User: What surface of the target does this nanobody cover? The target is a GAF domain-containing protein from Actinomycetes.

Target sequence: MTRPELSVARAFADLADALVDDFDLIDFLHLVAVRSQQSLGVDAVGILLADNHGGLNVVAASSEAARLLELFQLQAAEGPCLECYLSGTTVSSPDLAAEARWPRFVTHALKAGYRGVHAVPMRLHDTTIGGIDCAR

Starting nanobody: QVQLVETGGGLVQPGGSLKLSCAASGSTSSINAMGWYRQAPGKQRELVATMRSDGSIRSEDSVKGRFTISRDNAKNTVYLQMNSLKPEDTAVYYCNAIVLGRGVSTYWGQGTQVTVSS

Folding the sequences together gives this model.
């Protein structure tokens, strides 16, 4: 069974594998992150996609500050979007000052001025292919 | 480059106990965390417990006090001791490893079935 969502998910997975090598794809995903940030009224949006080997990559961010937040999450190997990806479910932390799940991530995010974060899985059918982080 | 093999699942009555094992092989020196997720039929996969290489542990509230994660560094094996099992603990339990290298990579085992039923 083939659906348009399956084709889109495969395209995003292939983009994650190619992101380092194609500046036009990076520009497109950056625009998506910026427009999502504006539409949702949040301070930062980051988009993470899994490559074909299970590696998670920051493929787009609404700003350099947003990108640095996502890279720190990956460097620390903990955080809302990583957990969202591993579980395939929305992960919310509306008050980071009270958040105990990710102490390394939370310390950095609070210093960067963020107070809350929500991560939503990017799914194709039953497969989670990545996640979208929204921070305010 | 990390392979994970779970064992120890099975059928148990409510109130019973099981101990799951997950043996890691391959390029294990870069493993940052290992742990357990579970997925019940028709439900999303959920975190059960994880242990980072520095020994810090995180467990979900629904299993705290009943499930204990531990490890044997000599065998590159992580365990999940499950006590006071309830029917809602019925799920496939998956071992997960997080590897830090150039970036973050995640690895999963094949899963082991745990069934809690009268």

Advisor: It covers a helical patch around target Leu86, a strand edge at Gly54 and Leu56, and a charged region containing Glu78, Glu83, Arg101 and Arg104. Numbering is sequential along each chain, not by an antibody scheme. All structures and outcomes here are computed rather than measured.

User: The first trial makes N32R and R58Y in the nanobody. What happens?

Advisor: It ranks better and becomes the current lead. In CDR1, Arg32 rests against target Ala77, which Asn32 only grazed. In CDR2, Tyr58 gives up a salt bridge to target Glu83 but lies against Ala100 and Arg101. Removing a positive charge beside Arg101 may help, though neither substitution is isolated.

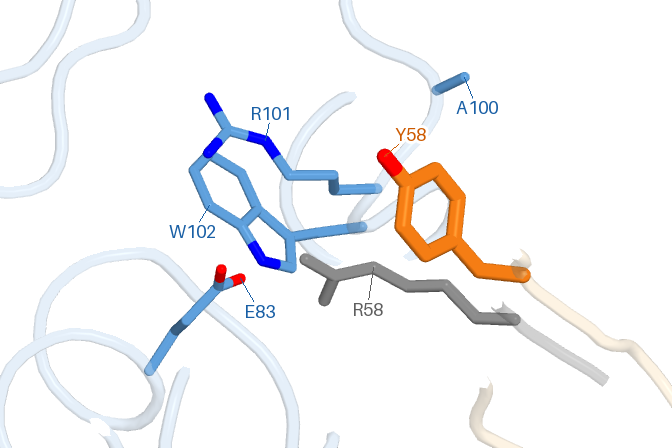
R58Y near target Glu83, Ala100 and Arg101, with the old side chain gray, the new one orange and target residues blue. These views use one predicted model apiece and draw its polar contacts as dashes; only those that persist from model to model count as bonds in the text.

User: What about Y58V with L100K?

Advisor: The pair is predicted to be beneficial, giving a new lead. Val58 keeps only target Arg101, while Lys100 in CDR3 meets target Gln75 as leucine did. Binder Val104 gains target Ala77 as Ile98 loses it. These shifts do not clearly explain the gain.

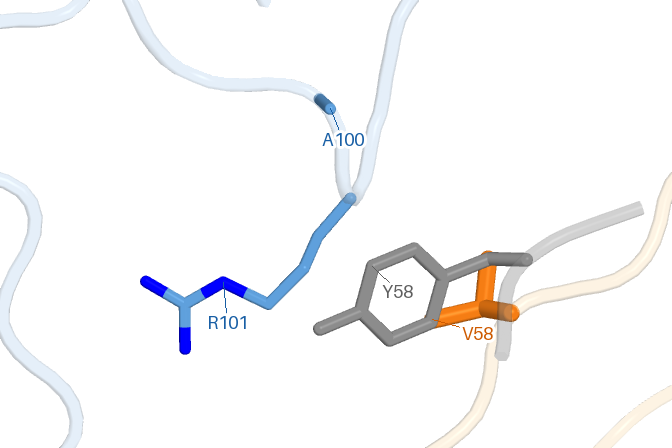
Y58V beside target Ala100 and Arg101.

User: And N96W with S105D, both in CDR3?

Advisor: This ranks far worse, with no reliable binding mode. Asn96 only brushed target Leu86, and Ser105 the stretch from His53 to Gly55. There may be little room for tryptophan, or little welcome for a negative charge.

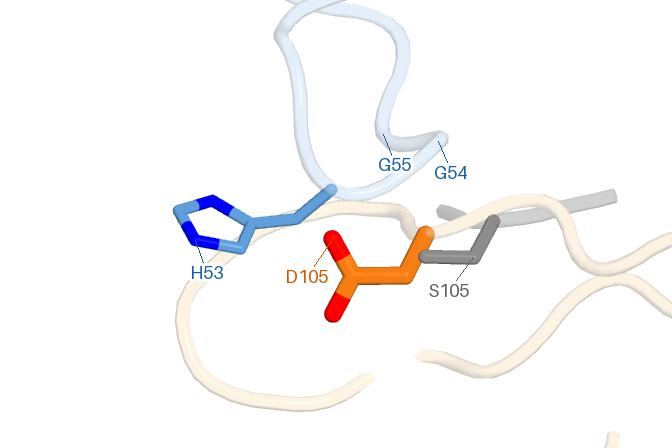
S105D beside target His53, Gly54 and Gly55.

User: How do R52T, D54A and S105F fare?

Advisor: They are predicted to be strongly deleterious, and the complex becomes uncertain. In the current lead, CDR2's Arg52 forms a salt bridge with target Glu78 and a hydrogen bond to the Arg101 backbone, while binder Asp54 pairs with target Arg104. Threonine and alanine cannot supply those charges, which plausibly matters, although Phe105 could also contribute.

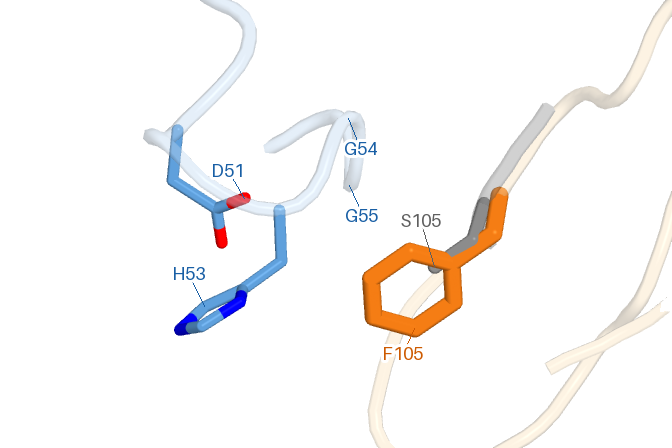
S105F near target Asp51, His53, Gly54 and Gly55.

User: What do R52F and V58E do?

Advisor: The design ranks much worse and docks differently. Phe52 lies against target Lys111 instead of Glu78. Glu58 leaves target Arg101, touching Phe72 and forming a salt bridge with Arg104. These new contacts apparently cannot replace the original arrangement.

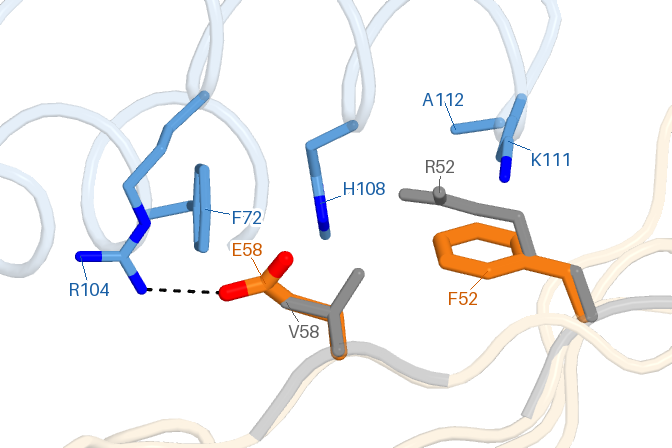
R52F and V58E in superimposed binders, with target Phe72, Arg104 and Lys111.

User: Suppose the substitutions are R52N, D54L and S105K.

Advisor: That ranks far below the current lead, and no dependable placement emerges. Neutral residues again remove the charges that paired with target Glu78 and Arg104. Lysine's own effect near target His53 cannot be separated out.

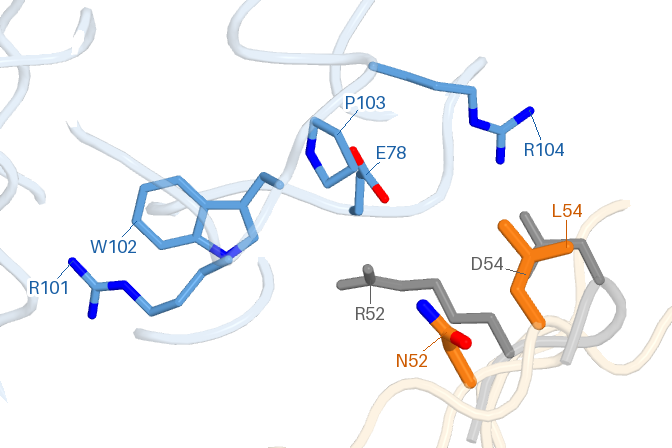
R52N and D54L near target Glu78, Arg101 and Arg104.

User: What comes of R52E, V58L and T106S?

Advisor: A strongly deleterious effect is predicted, with the docking unresolved. Glu52 would probably repel target Glu78. Leu58 adds bulk by target Arg101, and Ser106 lacks the methyl group of the CDR3 threonine that sat against target Leu86.

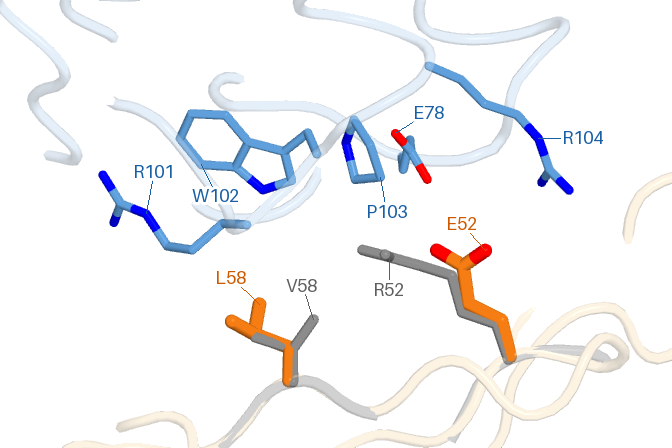
R52E and V58L overlaid on the lead, near target Glu78, Arg101 and Arg104.

User: How about D54W, K100S and V104I?

Advisor: This combination ranks worse. Trp54 touches target Arg104 but cannot form the salt bridge, and the short Ser100 loses target Gln75. Ile104 retains the backbone hydrogen bond to target Leu56 and contact with Leu74 and Ala77, but loses Leu82. Any of these losses could contribute.

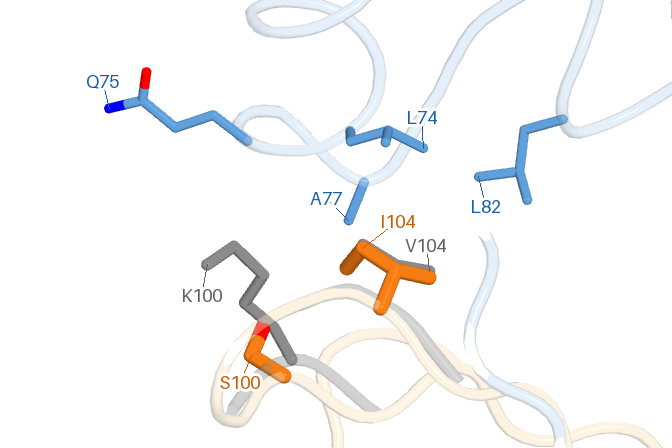
V104I and K100S near target Leu74, Gln75, Ala77 and Leu82.

User: And I98F, K100R and T106I, all in CDR3?

Advisor: They rank far worse, leaving no trustworthy model of the complex. Ile98 lay against target Leu82 and Leu86, Thr106 against Leu86, and Lys100 against Gln75. Enlarging two residues around the same leucine may crowd it.

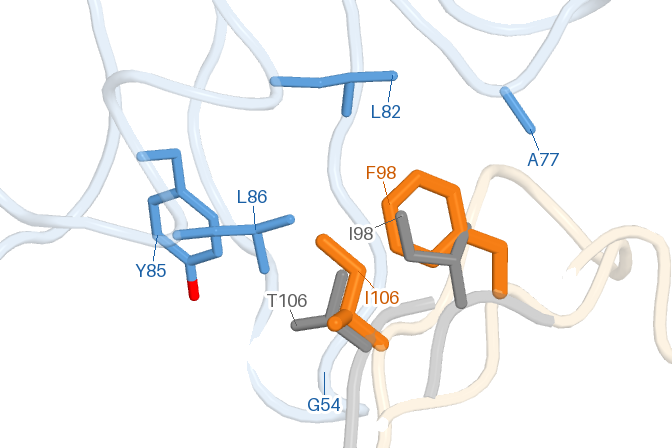
T106I and I98F near target Leu82, Tyr85 and Leu86.

User: What if R52N is paired with T106I?

Advisor: The prediction is strongly deleterious. Ile106 adds contact with target Leu56 and Tyr85 and a backbone hydrogen bond to Gly54. However, Asn52 scarcely reaches target Glu78, and binder Ile98, Val104 and framework Tyr37 each lose a contact. The missing salt bridge is one plausible cause.

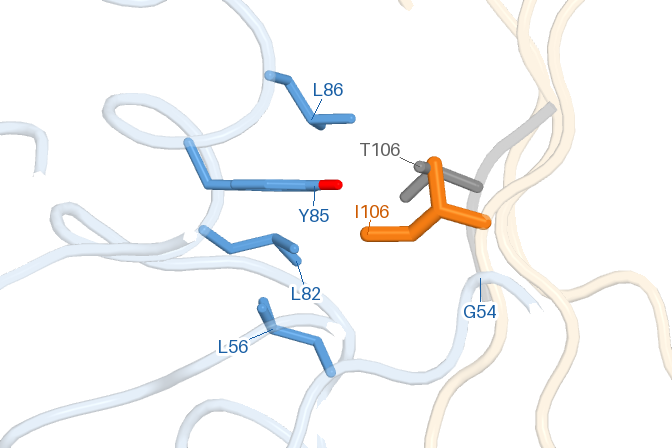
T106I among target Gly54, Leu56, Tyr85 and Leu86.

User: What is the outcome for R52K and V58P?

Advisor: It ranks far worse. Lys52 preserves both the salt bridge to target Glu78 and the bond to the Arg101 backbone, and Pro58 still touches Arg101. Binder Tyr37, though, loses its hydrogen bond to target Glu83 and gains contact with Ser87. Proline may distort the backbone, or lysine may be a poor stand-in for arginine. Keeping the charge does not suffice here.

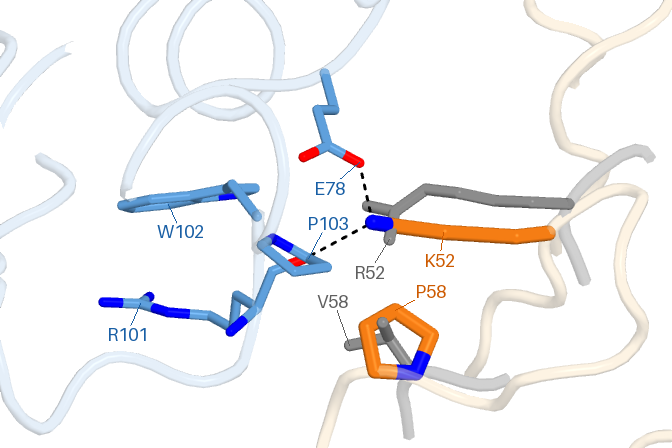
R52K and V58P near target Glu78, Arg101 and Pro103.

User: Where do I98E and K100T land?

Advisor: They rank far below the current lead, without a credible binding position. Glu98 would put a charge against target Leu82 and Leu86, where isoleucine offered a nonpolar surface, and Thr100 may be too short to reach target Gln75.

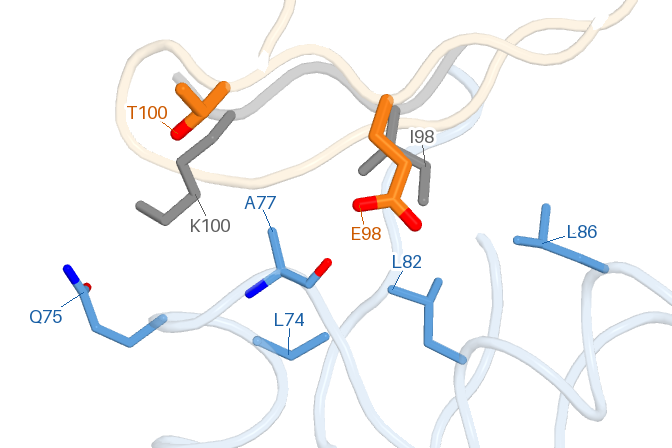
I98E and K100T overlaid on the lead, near target Gln75, Leu82 and Leu86.

User: What about A33R, V58Y and G103T?

Advisor: This design ranks far better and becomes the current lead. Neither Ala33 in CDR1 nor Gly103 in CDR3 made a lasting contact. Now Arg33 forms a salt bridge with target Glu83, while Thr103 rests on target Gly55 and hydrogen-bonds to the Leu56 backbone. Tyr58 regains target Ala100. These additions seem to outweigh binder Arg52 losing its backbone hydrogen bond and approaching target Arg104, though individual shares are unknown.

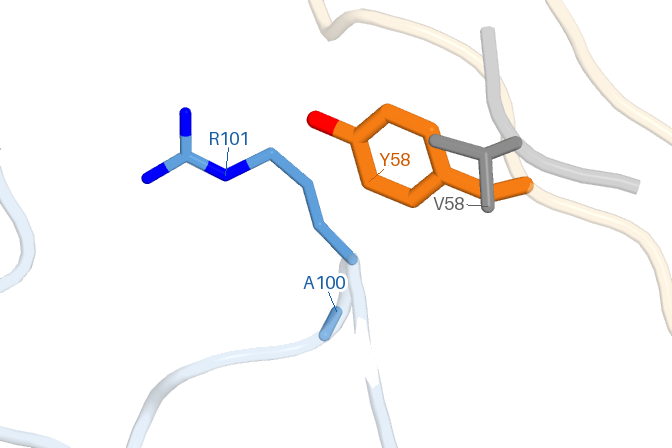
V58Y beside target Ala100 and Arg101.

User: How do R52L, Y58M and I98F compare?

Advisor: They are predicted to be highly deleterious, and the binder's placement is unclear. Leucine cannot pair with target Glu78, methionine removes the ring lying on target Ala100 and Arg101, and phenylalanine may fit poorly against Leu82 and Leu86.

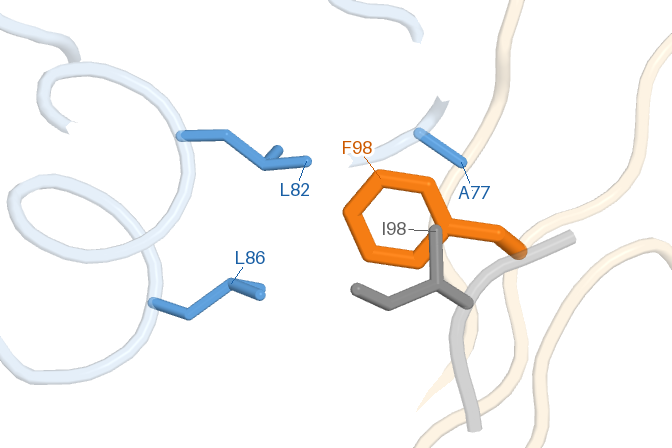
I98F near target Ala77, Leu82 and Leu86.

User: And N96I with I98L?

Advisor: The pair ranks much worse. Ile96 makes fuller contact with target Leu86 than asparagine did, and Leu98 keeps Leu82 and Leu86. Binder Arg45 also gains a hydrogen bond to the Leu86 backbone. The contacts do not account for the drop.

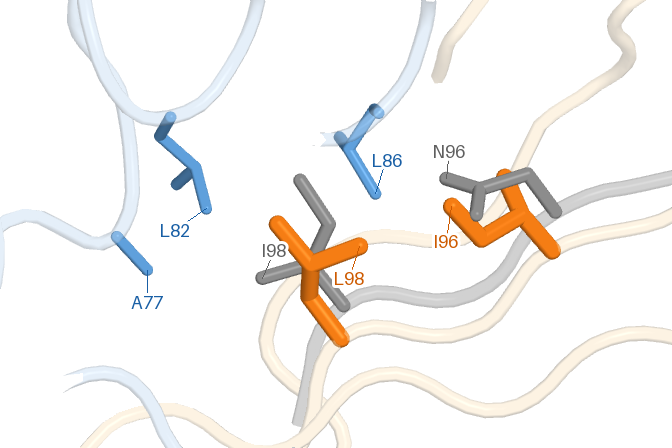
I98L and N96I near target Ala77, Leu82 and Leu86.

User: What happens with I98W, S105Q and T106M?

Advisor: A strongly deleterious result is predicted. Trp98 extends beyond the two leucines to target Ala77, Glu78 and Glu83. Met106 adds target Leu82 and Tyr85, and Gln105 hydrogen-bonds to the target's His53 backbone. Binder Tyr37 no longer rests on Glu83, so the added bulk may disturb the fit despite touching more.

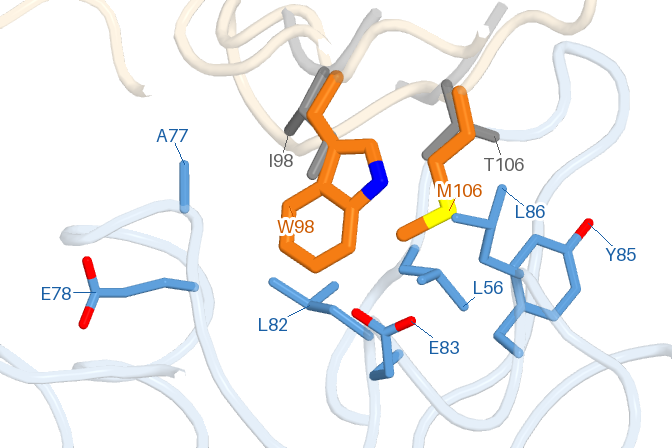
I98W and T106M near target Glu78, Leu82, Glu83, Tyr85 and Leu86.

User: Which design is best overall?

Advisor: It is the one carrying N32R, A33R, L100K, G103T and R58Y, with position 58 having passed through valine. It ranks far better than the start and has a confidently predicted interface.

Final nanobody: QVQLVETGGGLVQPGGSLKLSCAASGSTSSIRRMGWYRQAPGKQRELVATMRSDGSIYSEDSVKGRFTISRDNAKNTVYLQMNSLKPEDTAVYYCNAIVKGRTVSTYWGQGTQVTVSS

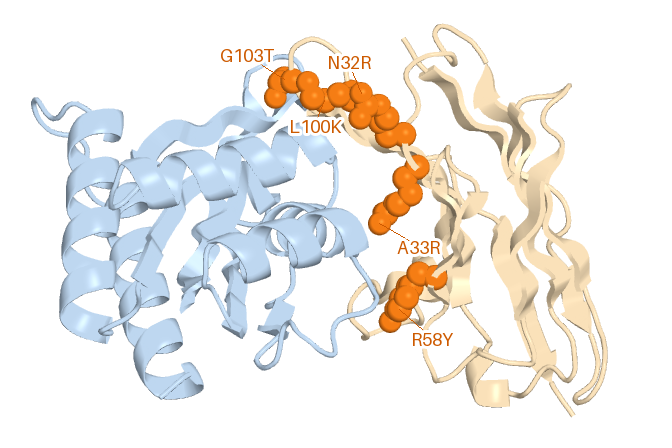
The final complex, with the target pale blue, the binder pale orange and side chains differing from the start as orange spheres.

User: So what does this target want from a binder?

Advisor: The predictions favor binder Arg52 and Arg33 opposite target Glu78 and Glu83, with Tyr37 also hydrogen-bonding to Glu83. Around target Leu86 they favor Ile98 and Thr106 alongside framework Tyr37 and Trp108. At the target's strand edge, binder Thr103 and Val104 bond to the Leu56 backbone, and the valine also covers Leu74, Ala77 and Leu82. An uncharged residue at binder position 58, tyrosine in the best design, suits target Arg101, while the long Arg32 and Lys100 reach target Gln75.

They disfavor replacing binder Arg52, Asp54, Ile98 or Thr106, and adding bulk or charge at positions 96 and 105. Those substitutions always come with others, so individual blame remains uncertain, and extra contact around target Leu86 does not by itself make a design rank better.